# A minibinder against a Hoeflea thioesterase

The starting design is a 78-residue helical minibinder, and its target is a thioesterase from Hoeflea sp., possibly a single domain of it.

Target: MQDDLSLLTLPRSELIVSEDWIDDNRHMNAAYYTVAVKDPALLAHDSWDYGRDFRRRSNQSNFVYNAQVVYLRELLLGDRLAVTTLLKETDGKRIRLLFEIYNADQDYLAALVQYLVIHVDLGPPPRAVNMPDPLAARLRRVQAAHAGYPLPPEADRLLAMPLKPR

Starting design: MSAQLKRIMGQLALFMKVFIAEYGKEAFKEFLKNPESKKVFDELIKAMKDSDPDYSKIDKLLEKFEKLAVEFIKKKKK

Here is the predicted structure of the unmutated complex.
């Protein structure tokens, strides 16, 4: 937290696909990919001093207001997952997060999850506000450090059906 | 290159780049001269080059390398 090395490096998490996440096709159900990134998101926010301690001392937090999941390959019960979290974008009020979900025991990227997150003063009532300058500056440093990490082209995929080739 | 190796190489490269950018190339060289740091780094590189990589082992080695780097920086006293 207080050292720049811990602040600026990529947060990483491990978890296991549980029985509660499996559908009738015996694959991880589409809905649970956002569950899978819950703890990775908490870890990342803590590493940026934008987590529980920040909320407690400032009465400010952040809410997810948009999500995208790109499903690349199925995951099965008991698969060990490796999750990498990146801060892709920030503008002093909002952030865009990207999570890579790998099957850690097999050699594939299983999914990409992205969140749009907005900064709020909890009030009451809660309302969206600009980040305090120290927080905004800190998150811009994180975003800049993460910009060099290579991502697959699916990270830029829009939810649309591509035009058919001629 | 495998998807897991690309991920791990990207994570290691970013970590090293951040270390050098924030603390300088000489500090990184000094960190790697520490016997424990050198041992973990050498084990990490060897594990990444294995013909059948154990990604769980590699992830643990990377985590240990990162922890050693943080400890080194804290001991350096700014």

The binder's first helix makes most of the contacts. Its beginning meets target Tyr102 through Tyr108, its middle crosses target Leu10 and Arg12, and its far end rests on target Leu5 and Leu8. The fourth helix adds support, including a salt bridge from binder Glu66 to target Arg12.

Every structure and binding outcome here is computed, not measured. Each candidate makes one change to the binder and is compared with the working design, the best so far, which only an improvement replaces.

## Glu22 to Arg

What does Glu22 to Arg do to binding?

Result: A large predicted decline.

Glu22, on the first helix, touches target Asp4 and Leu8 and forms a salt bridge with target Arg141. Arginine yields no reliable pose, but repulsion from Arg141 plausibly outweighs any attraction to Asp4.

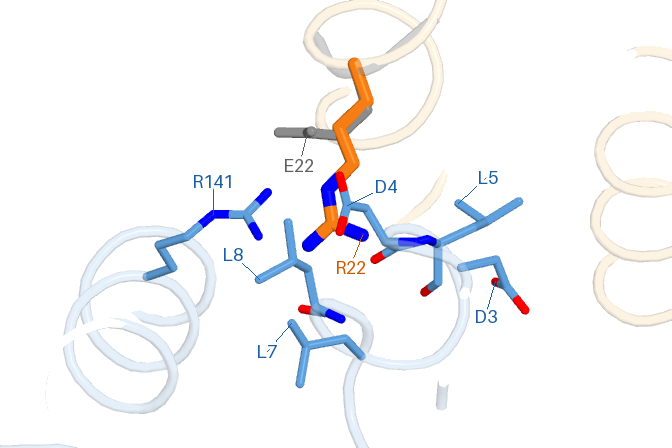
Glu22 to Arg, overlaid on the earlier pose near target Asp4, Leu8 and Arg141, with the old side chain gray, the new orange and target residues blue. In every panel, a dashed line is a polar contact in that particular model; the text counts only contacts that most of the models share.

## Ser56 to Ala

Does binding get worse or better with Ser56 to Ala?

Result: Most likely neither, by prediction.

Both residues only graze target Arg80 from the fourth helix, so the hydroxyl seems to contribute little in this pose.

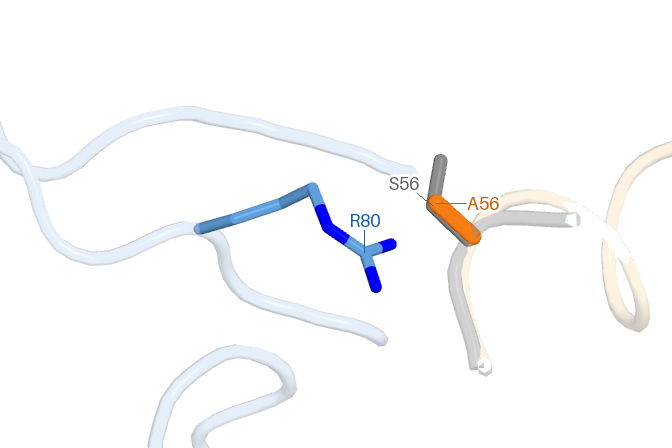
Ser56 to Ala near target Arg80.

## Gly10 to Tyr

Would dropping Gly10 to Tyr from the panel mean missing a better binder?

Result: No, predicted binding declines.

Glycine, midway along the first helix, brushes target Tyr149 and Pro150. Tyrosine reaches target Leu10 and hydrogen-bonds to the backbone of target Ala145, Gly148 and Tyr149. However, binder Ala3 loses target Asp107 and Tyr108, suggesting that the ring levers the helix's beginning away.

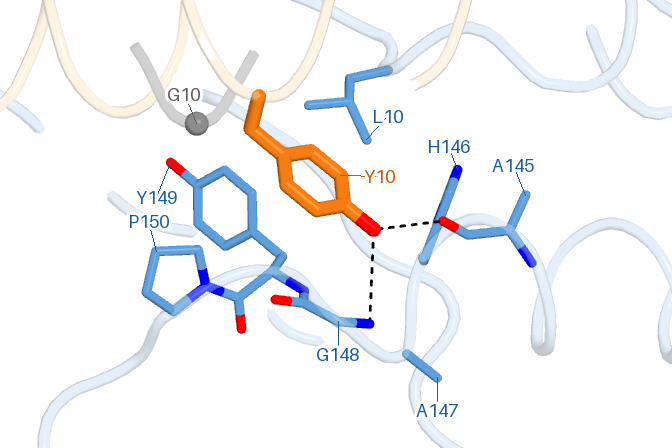
Gly10 to Tyr among target Leu10, Ala145, Gly148 and Tyr149.

## Ala3 to Lys

Is binding impaired by Ala3 to Lys?

Result: Yes, it is modelled as impaired.

Lysine keeps the backbone hydrogen bond to target Asp107 but gives up alanine's packing against target Tyr108. A compact methyl group may suit that ring better than a long, charged chain.

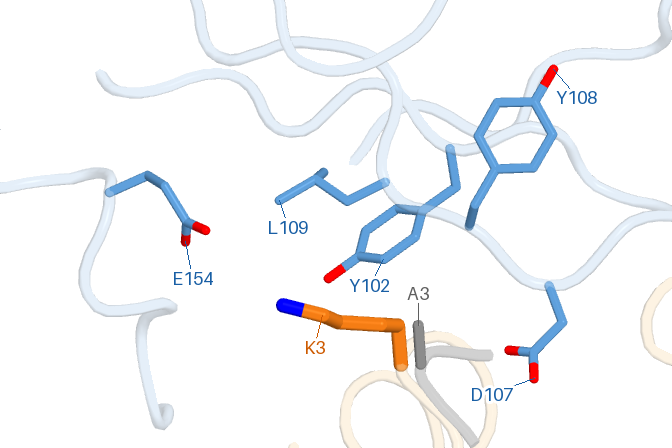
Ala3 to Lys beside target Asp107 and Tyr108.

## Gln4 to Ile

Would Gln4 to Ile strengthen the binder's grip?

Result: No, the predicted grip weakens.

Isoleucine preserves the packing against target Tyr102, Ala104 and Asp107, but cannot replace glutamine's hydrogen bonds to the backbone of target Asn103 and Ala104. This exposed backbone appears to need a polar partner.

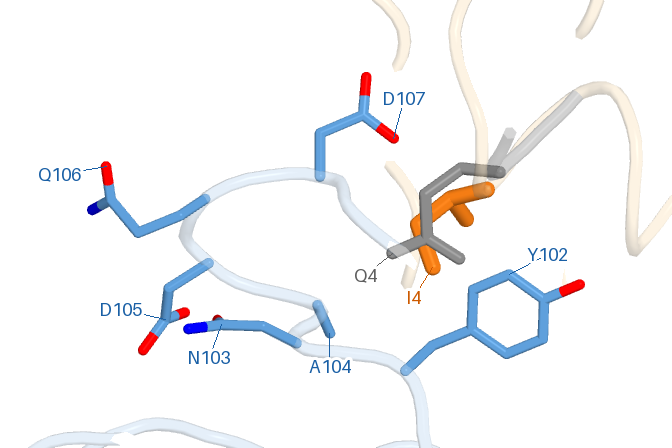
Gln4 to Ile near target Tyr102, Asn103, Ala104 and Asp107.

## Val18 to Ala

Does Val18 to Ala make the binder less sticky toward the target?

Result: Yes, it is expected to be less sticky.

Alanine still touches target Leu8, but offers it less hydrophobic surface than valine. Nearby, binder Leu14 shifts off target His146, so the smaller residue may also change how the helix sits.

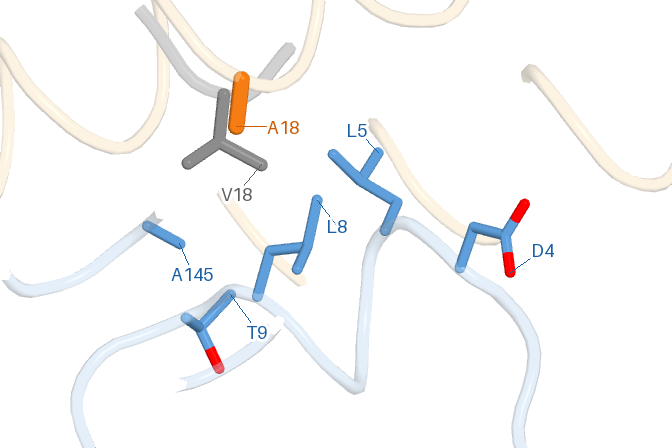
Val18 to Ala beside target Leu5 and Leu8.

## Arg7 to Lys

How would you sum up the effect of Arg7 to Lys?

Result: A steep decline in predicted binding.

Both side chains lie against target Tyr102, but with lysine, binder Ala3 loses target Tyr108 and binder Gln4 loses its bond to target Asn103. Positive charge alone appears insufficient, and arginine's flat guanidinium group may fit the ring better.

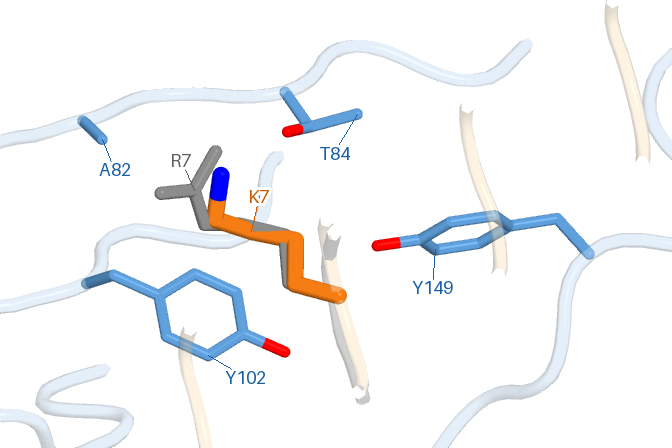
Arg7 to Lys near target Thr84 and Tyr102.

## Arg7 to Asn

Is binding better or worse with Arg7 to Asn?

Result: Most likely far worse, the model says.

No dependable pose emerges, so the new contacts are unknown. Asparagine may be too short and polar to cover target Tyr102 as arginine does.

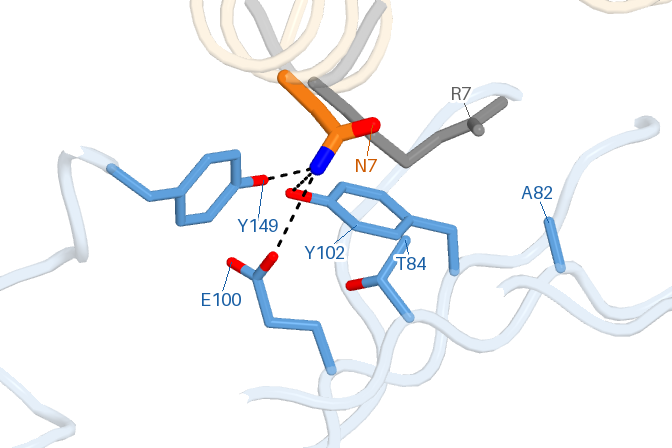
Arg7 to Asn near target Thr84, Glu100 and Tyr102.

## Ser2 to His

If we set Ser2 to His aside, do we miss a better binder?

Result: No, it is predicted to bind about the same.

Serine, just before the first helix, hydrogen-bonds to target Asp107, whereas histidine only skims it. That bond seems dispensable, perhaps because it is exposed to water.

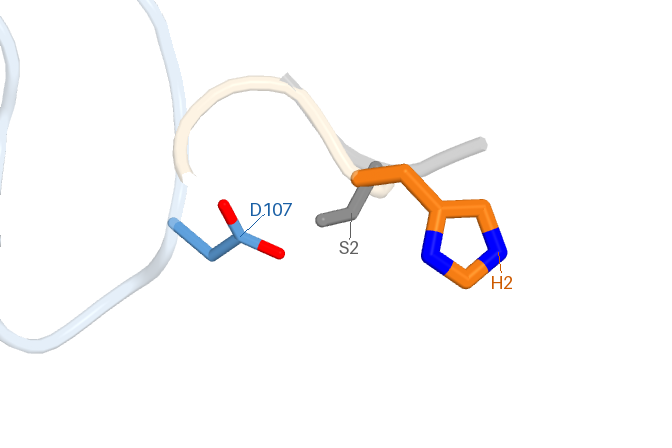
Ser2 to His beside target Asp107.

## Phe19 to Arg

Does Phe19 to Arg impair binding?

Result: Yes, severely, according to the prediction.

Phenylalanine rests on target Leu5, while the arginine candidate has no trustworthy pose. A charged group is probably a poor substitute on this hydrophobic patch.

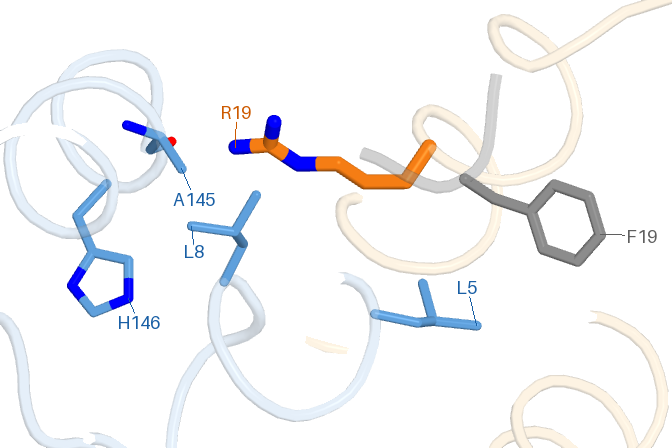
Phe19 to Arg, overlaid on the earlier pose near target Leu5 and Leu8.

## Arg7 to Phe

Would Arg7 to Phe tighten the hold on the target?

Result: No, the computed hold is far weaker.

An aromatic ring could in principle stack on target Tyr102, yet the model cannot place this candidate with confidence. The site may need a flexibility that phenylalanine lacks.

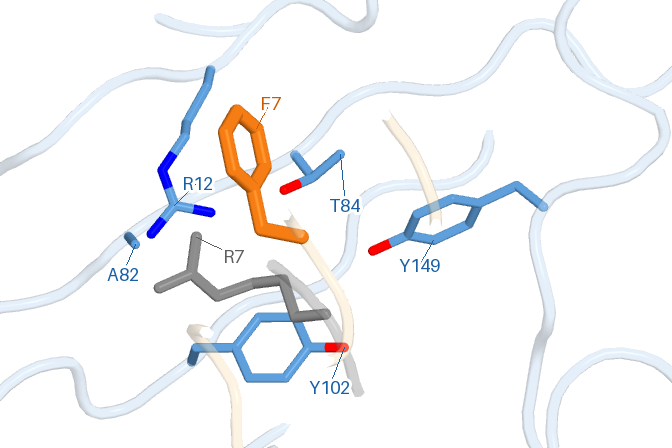
Arg7 to Phe near target Arg12, Thr84 and Tyr102.

## Gln11 to Ser

With Gln11 to Ser, does the binder become less sticky?

Result: No, it is predicted to become stickier.

Glutamine packs against target Arg12 and hydrogen-bonds to target Thr84. Serine only lightly touches target Leu10, Arg12 and Tyr149, while binder Gln4 gains a bond to the backbone of target Gln106. Less bulk mid-helix may let the binder settle better. Ser11 joins the working design.

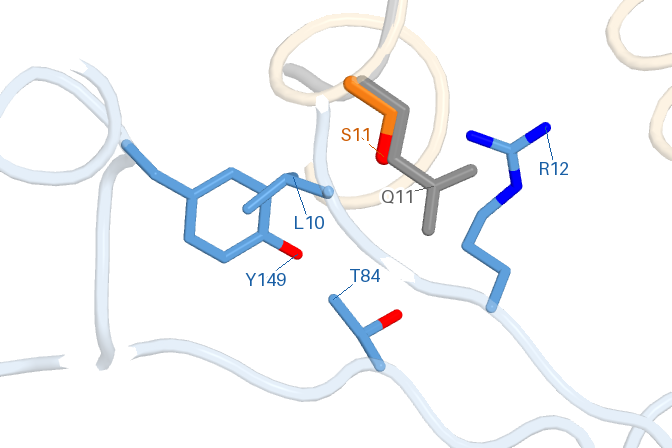
Gln11 to Ser among target Leu10, Arg12, Thr84 and Tyr149.

## Ser11 to Glu

What follows for binding from Ser11 to Glu?

Result: Decline, as modelled.

Glutamate forms a salt bridge with target Arg12, but binder Gln4 loses its contacts with target Tyr102, Asn103 and Gln106. As with glutamine, a longer side chain here seems to cost more than its local bond repays.

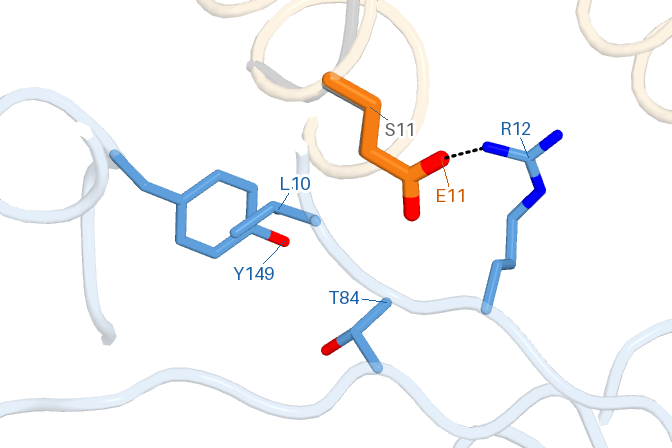
Ser11 to Glu near target Arg12 and Thr84.

## Arg7 to Gln

Which way does binding move with Arg7 to Gln?

Result: Toward much worse, by prediction.

Glutamine still meets target Tyr102, but binder Gln4 loses its bonds to target Asn103 and Gln106, and binder Val18 leaves target Leu5. An amide may cover the ring less well than arginine does.

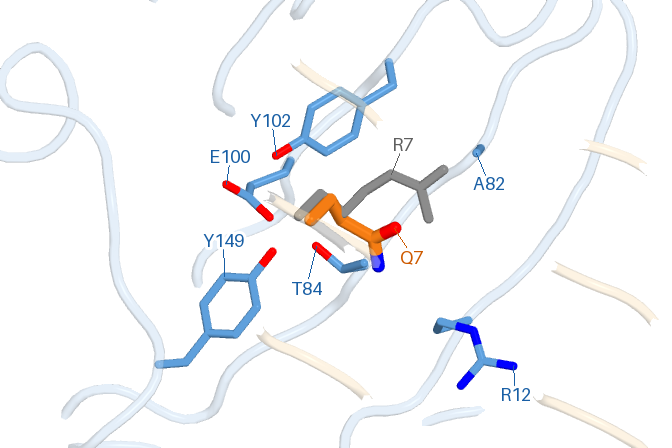
Arg7 to Gln near target Thr84, Glu100 and Tyr102.

## Arg7 to Met

Would leaving out Arg7 to Met cost us a better binder?

Result: No, expected binding is about the same.

Methionine packs against target Thr84 as well as Tyr102, and binder Gln4 trades its bonds to target Asn103 and Gln106 for one to Asp107. Charge therefore seems optional, and a flexible chain that packs well may suffice, though the contacts do not fully explain why lysine fares so differently. Arg7 stays.

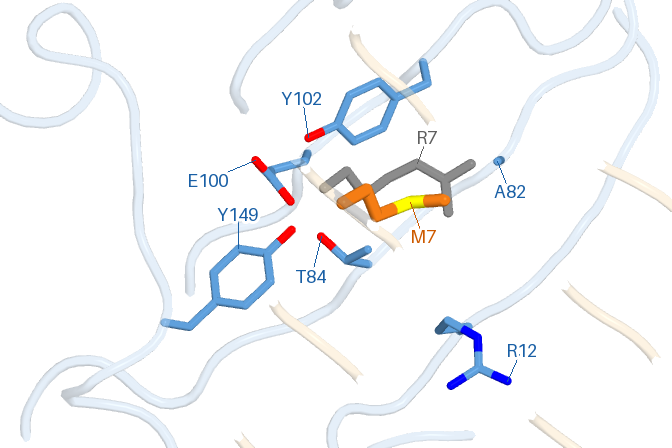
Arg7 to Met beside target Thr84 and Tyr102.

## Leu14 to Asn

Does binding suffer with Leu14 to Asn?

Result: No, it is predicted to be preserved.

Leucine packs against target Thr9, Leu10 and His146. Asparagine keeps Leu10, adds target Tyr149, and hydrogen-bonds to the backbone of target Ala145 and Tyr149. These polar bonds may offset the lost packing. Leu14 stays.

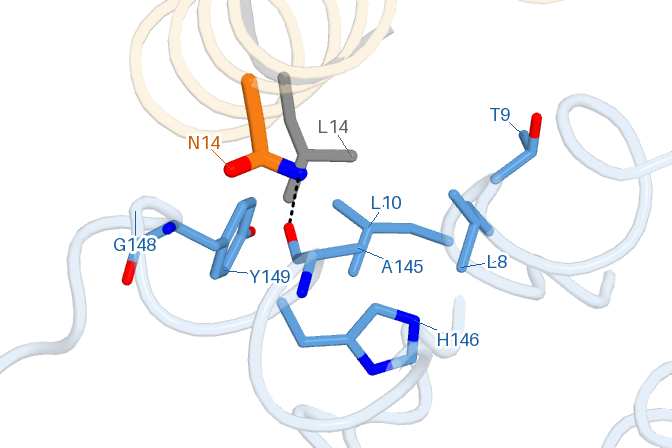
Leu14 to Asn among target Leu10, Ala145, His146 and Tyr149.

## Phe15 to Met

Would Phe15 to Met give a firmer grip?

Result: No, the modelled grip loosens.

Phenylalanine covers target Leu5 and Thr9, whereas methionine turns to target Leu8. Binder Val18 and Phe19 also lose Leu5, suggesting that the rigid ring organizes this hydrophobic cluster.

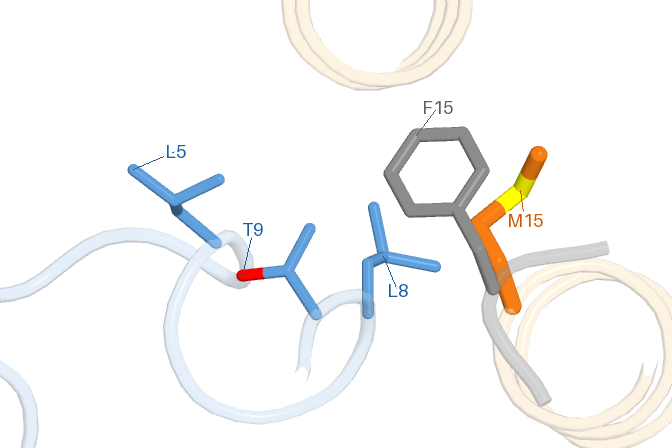
Phe15 to Met near target Leu5, Leu8 and Thr9.

## Gln4 to Asn

Is the binder any less sticky with Gln4 to Asn?

Result: No, it is computed to be stickier.

Asparagine gives up glutamine's contacts with target Tyr102, Ala104 and Gln106, keeps the backbone bonds involving target Asn103 and Asp107, and adds another hydrogen bond to Asp107. Binder Ala3 now reaches target Tyr102, and binder Ser56 bonds to target Glu14. The shorter amide may allow a closer fit while supplying the polarity isoleucine lacks. Asn4 joins the working design.

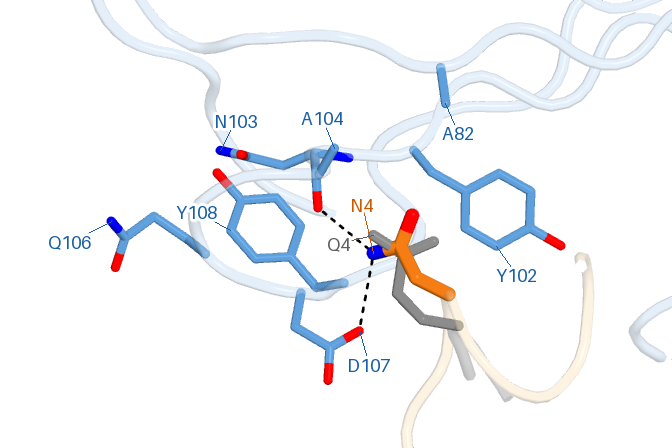
Gln4 to Asn near target Tyr102, Asn103 and Asp107.

## The final design

The best design carries Gln11 to Ser and Gln4 to Asn. It has a confidently modelled interface and is predicted to bind far better than the start.

Final design: MSANLKRIMGSLALFMKVFIAEYGKEAFKEFLKNPESKKVFDELIKAMKDSDPDYSKIDKLLEKFEKLAVEFIKKKKK

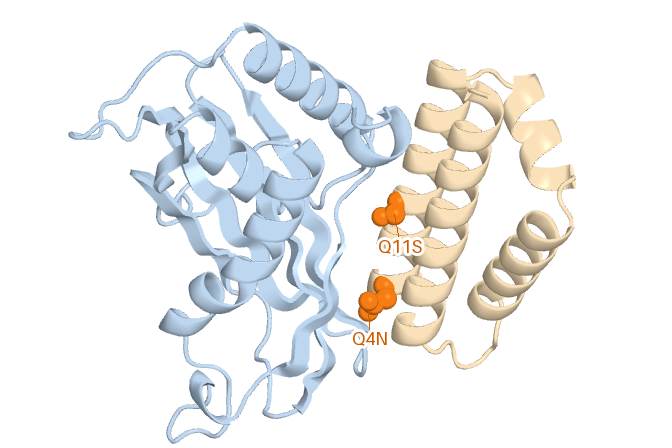
The whole final complex, with the target pale blue, the binder pale orange and the changed side chains, Asn4 and Ser11, as orange spheres.

## What this target wants

The predictions favor a first helix anchored at both ends. At its beginning, they favor compact Ala3 against target Tyr108, a short amide at binder position 4 for target Asn103 and Asp107, and arginine or methionine at position 7 against target Tyr102. At the far end, they favor hydrophobic Phe15, Val18 and Phe19 over target Leu5 and Leu8, with acidic Glu22 facing target Arg141.

Between these anchors, small residues fare best: glycine at binder position 10 and serine at 11. Binder positions 2, 14 and 56 tolerate the substitutions tried.

The predictions argue against bulk mid-helix, even when it adds a hydrogen bond or salt bridge. They also disfavor arginine at binder positions 19 and 22, thinning the hydrophobic cluster, lysine at 3, isoleucine at 4, and lysine, asparagine, glutamine or phenylalanine at 7.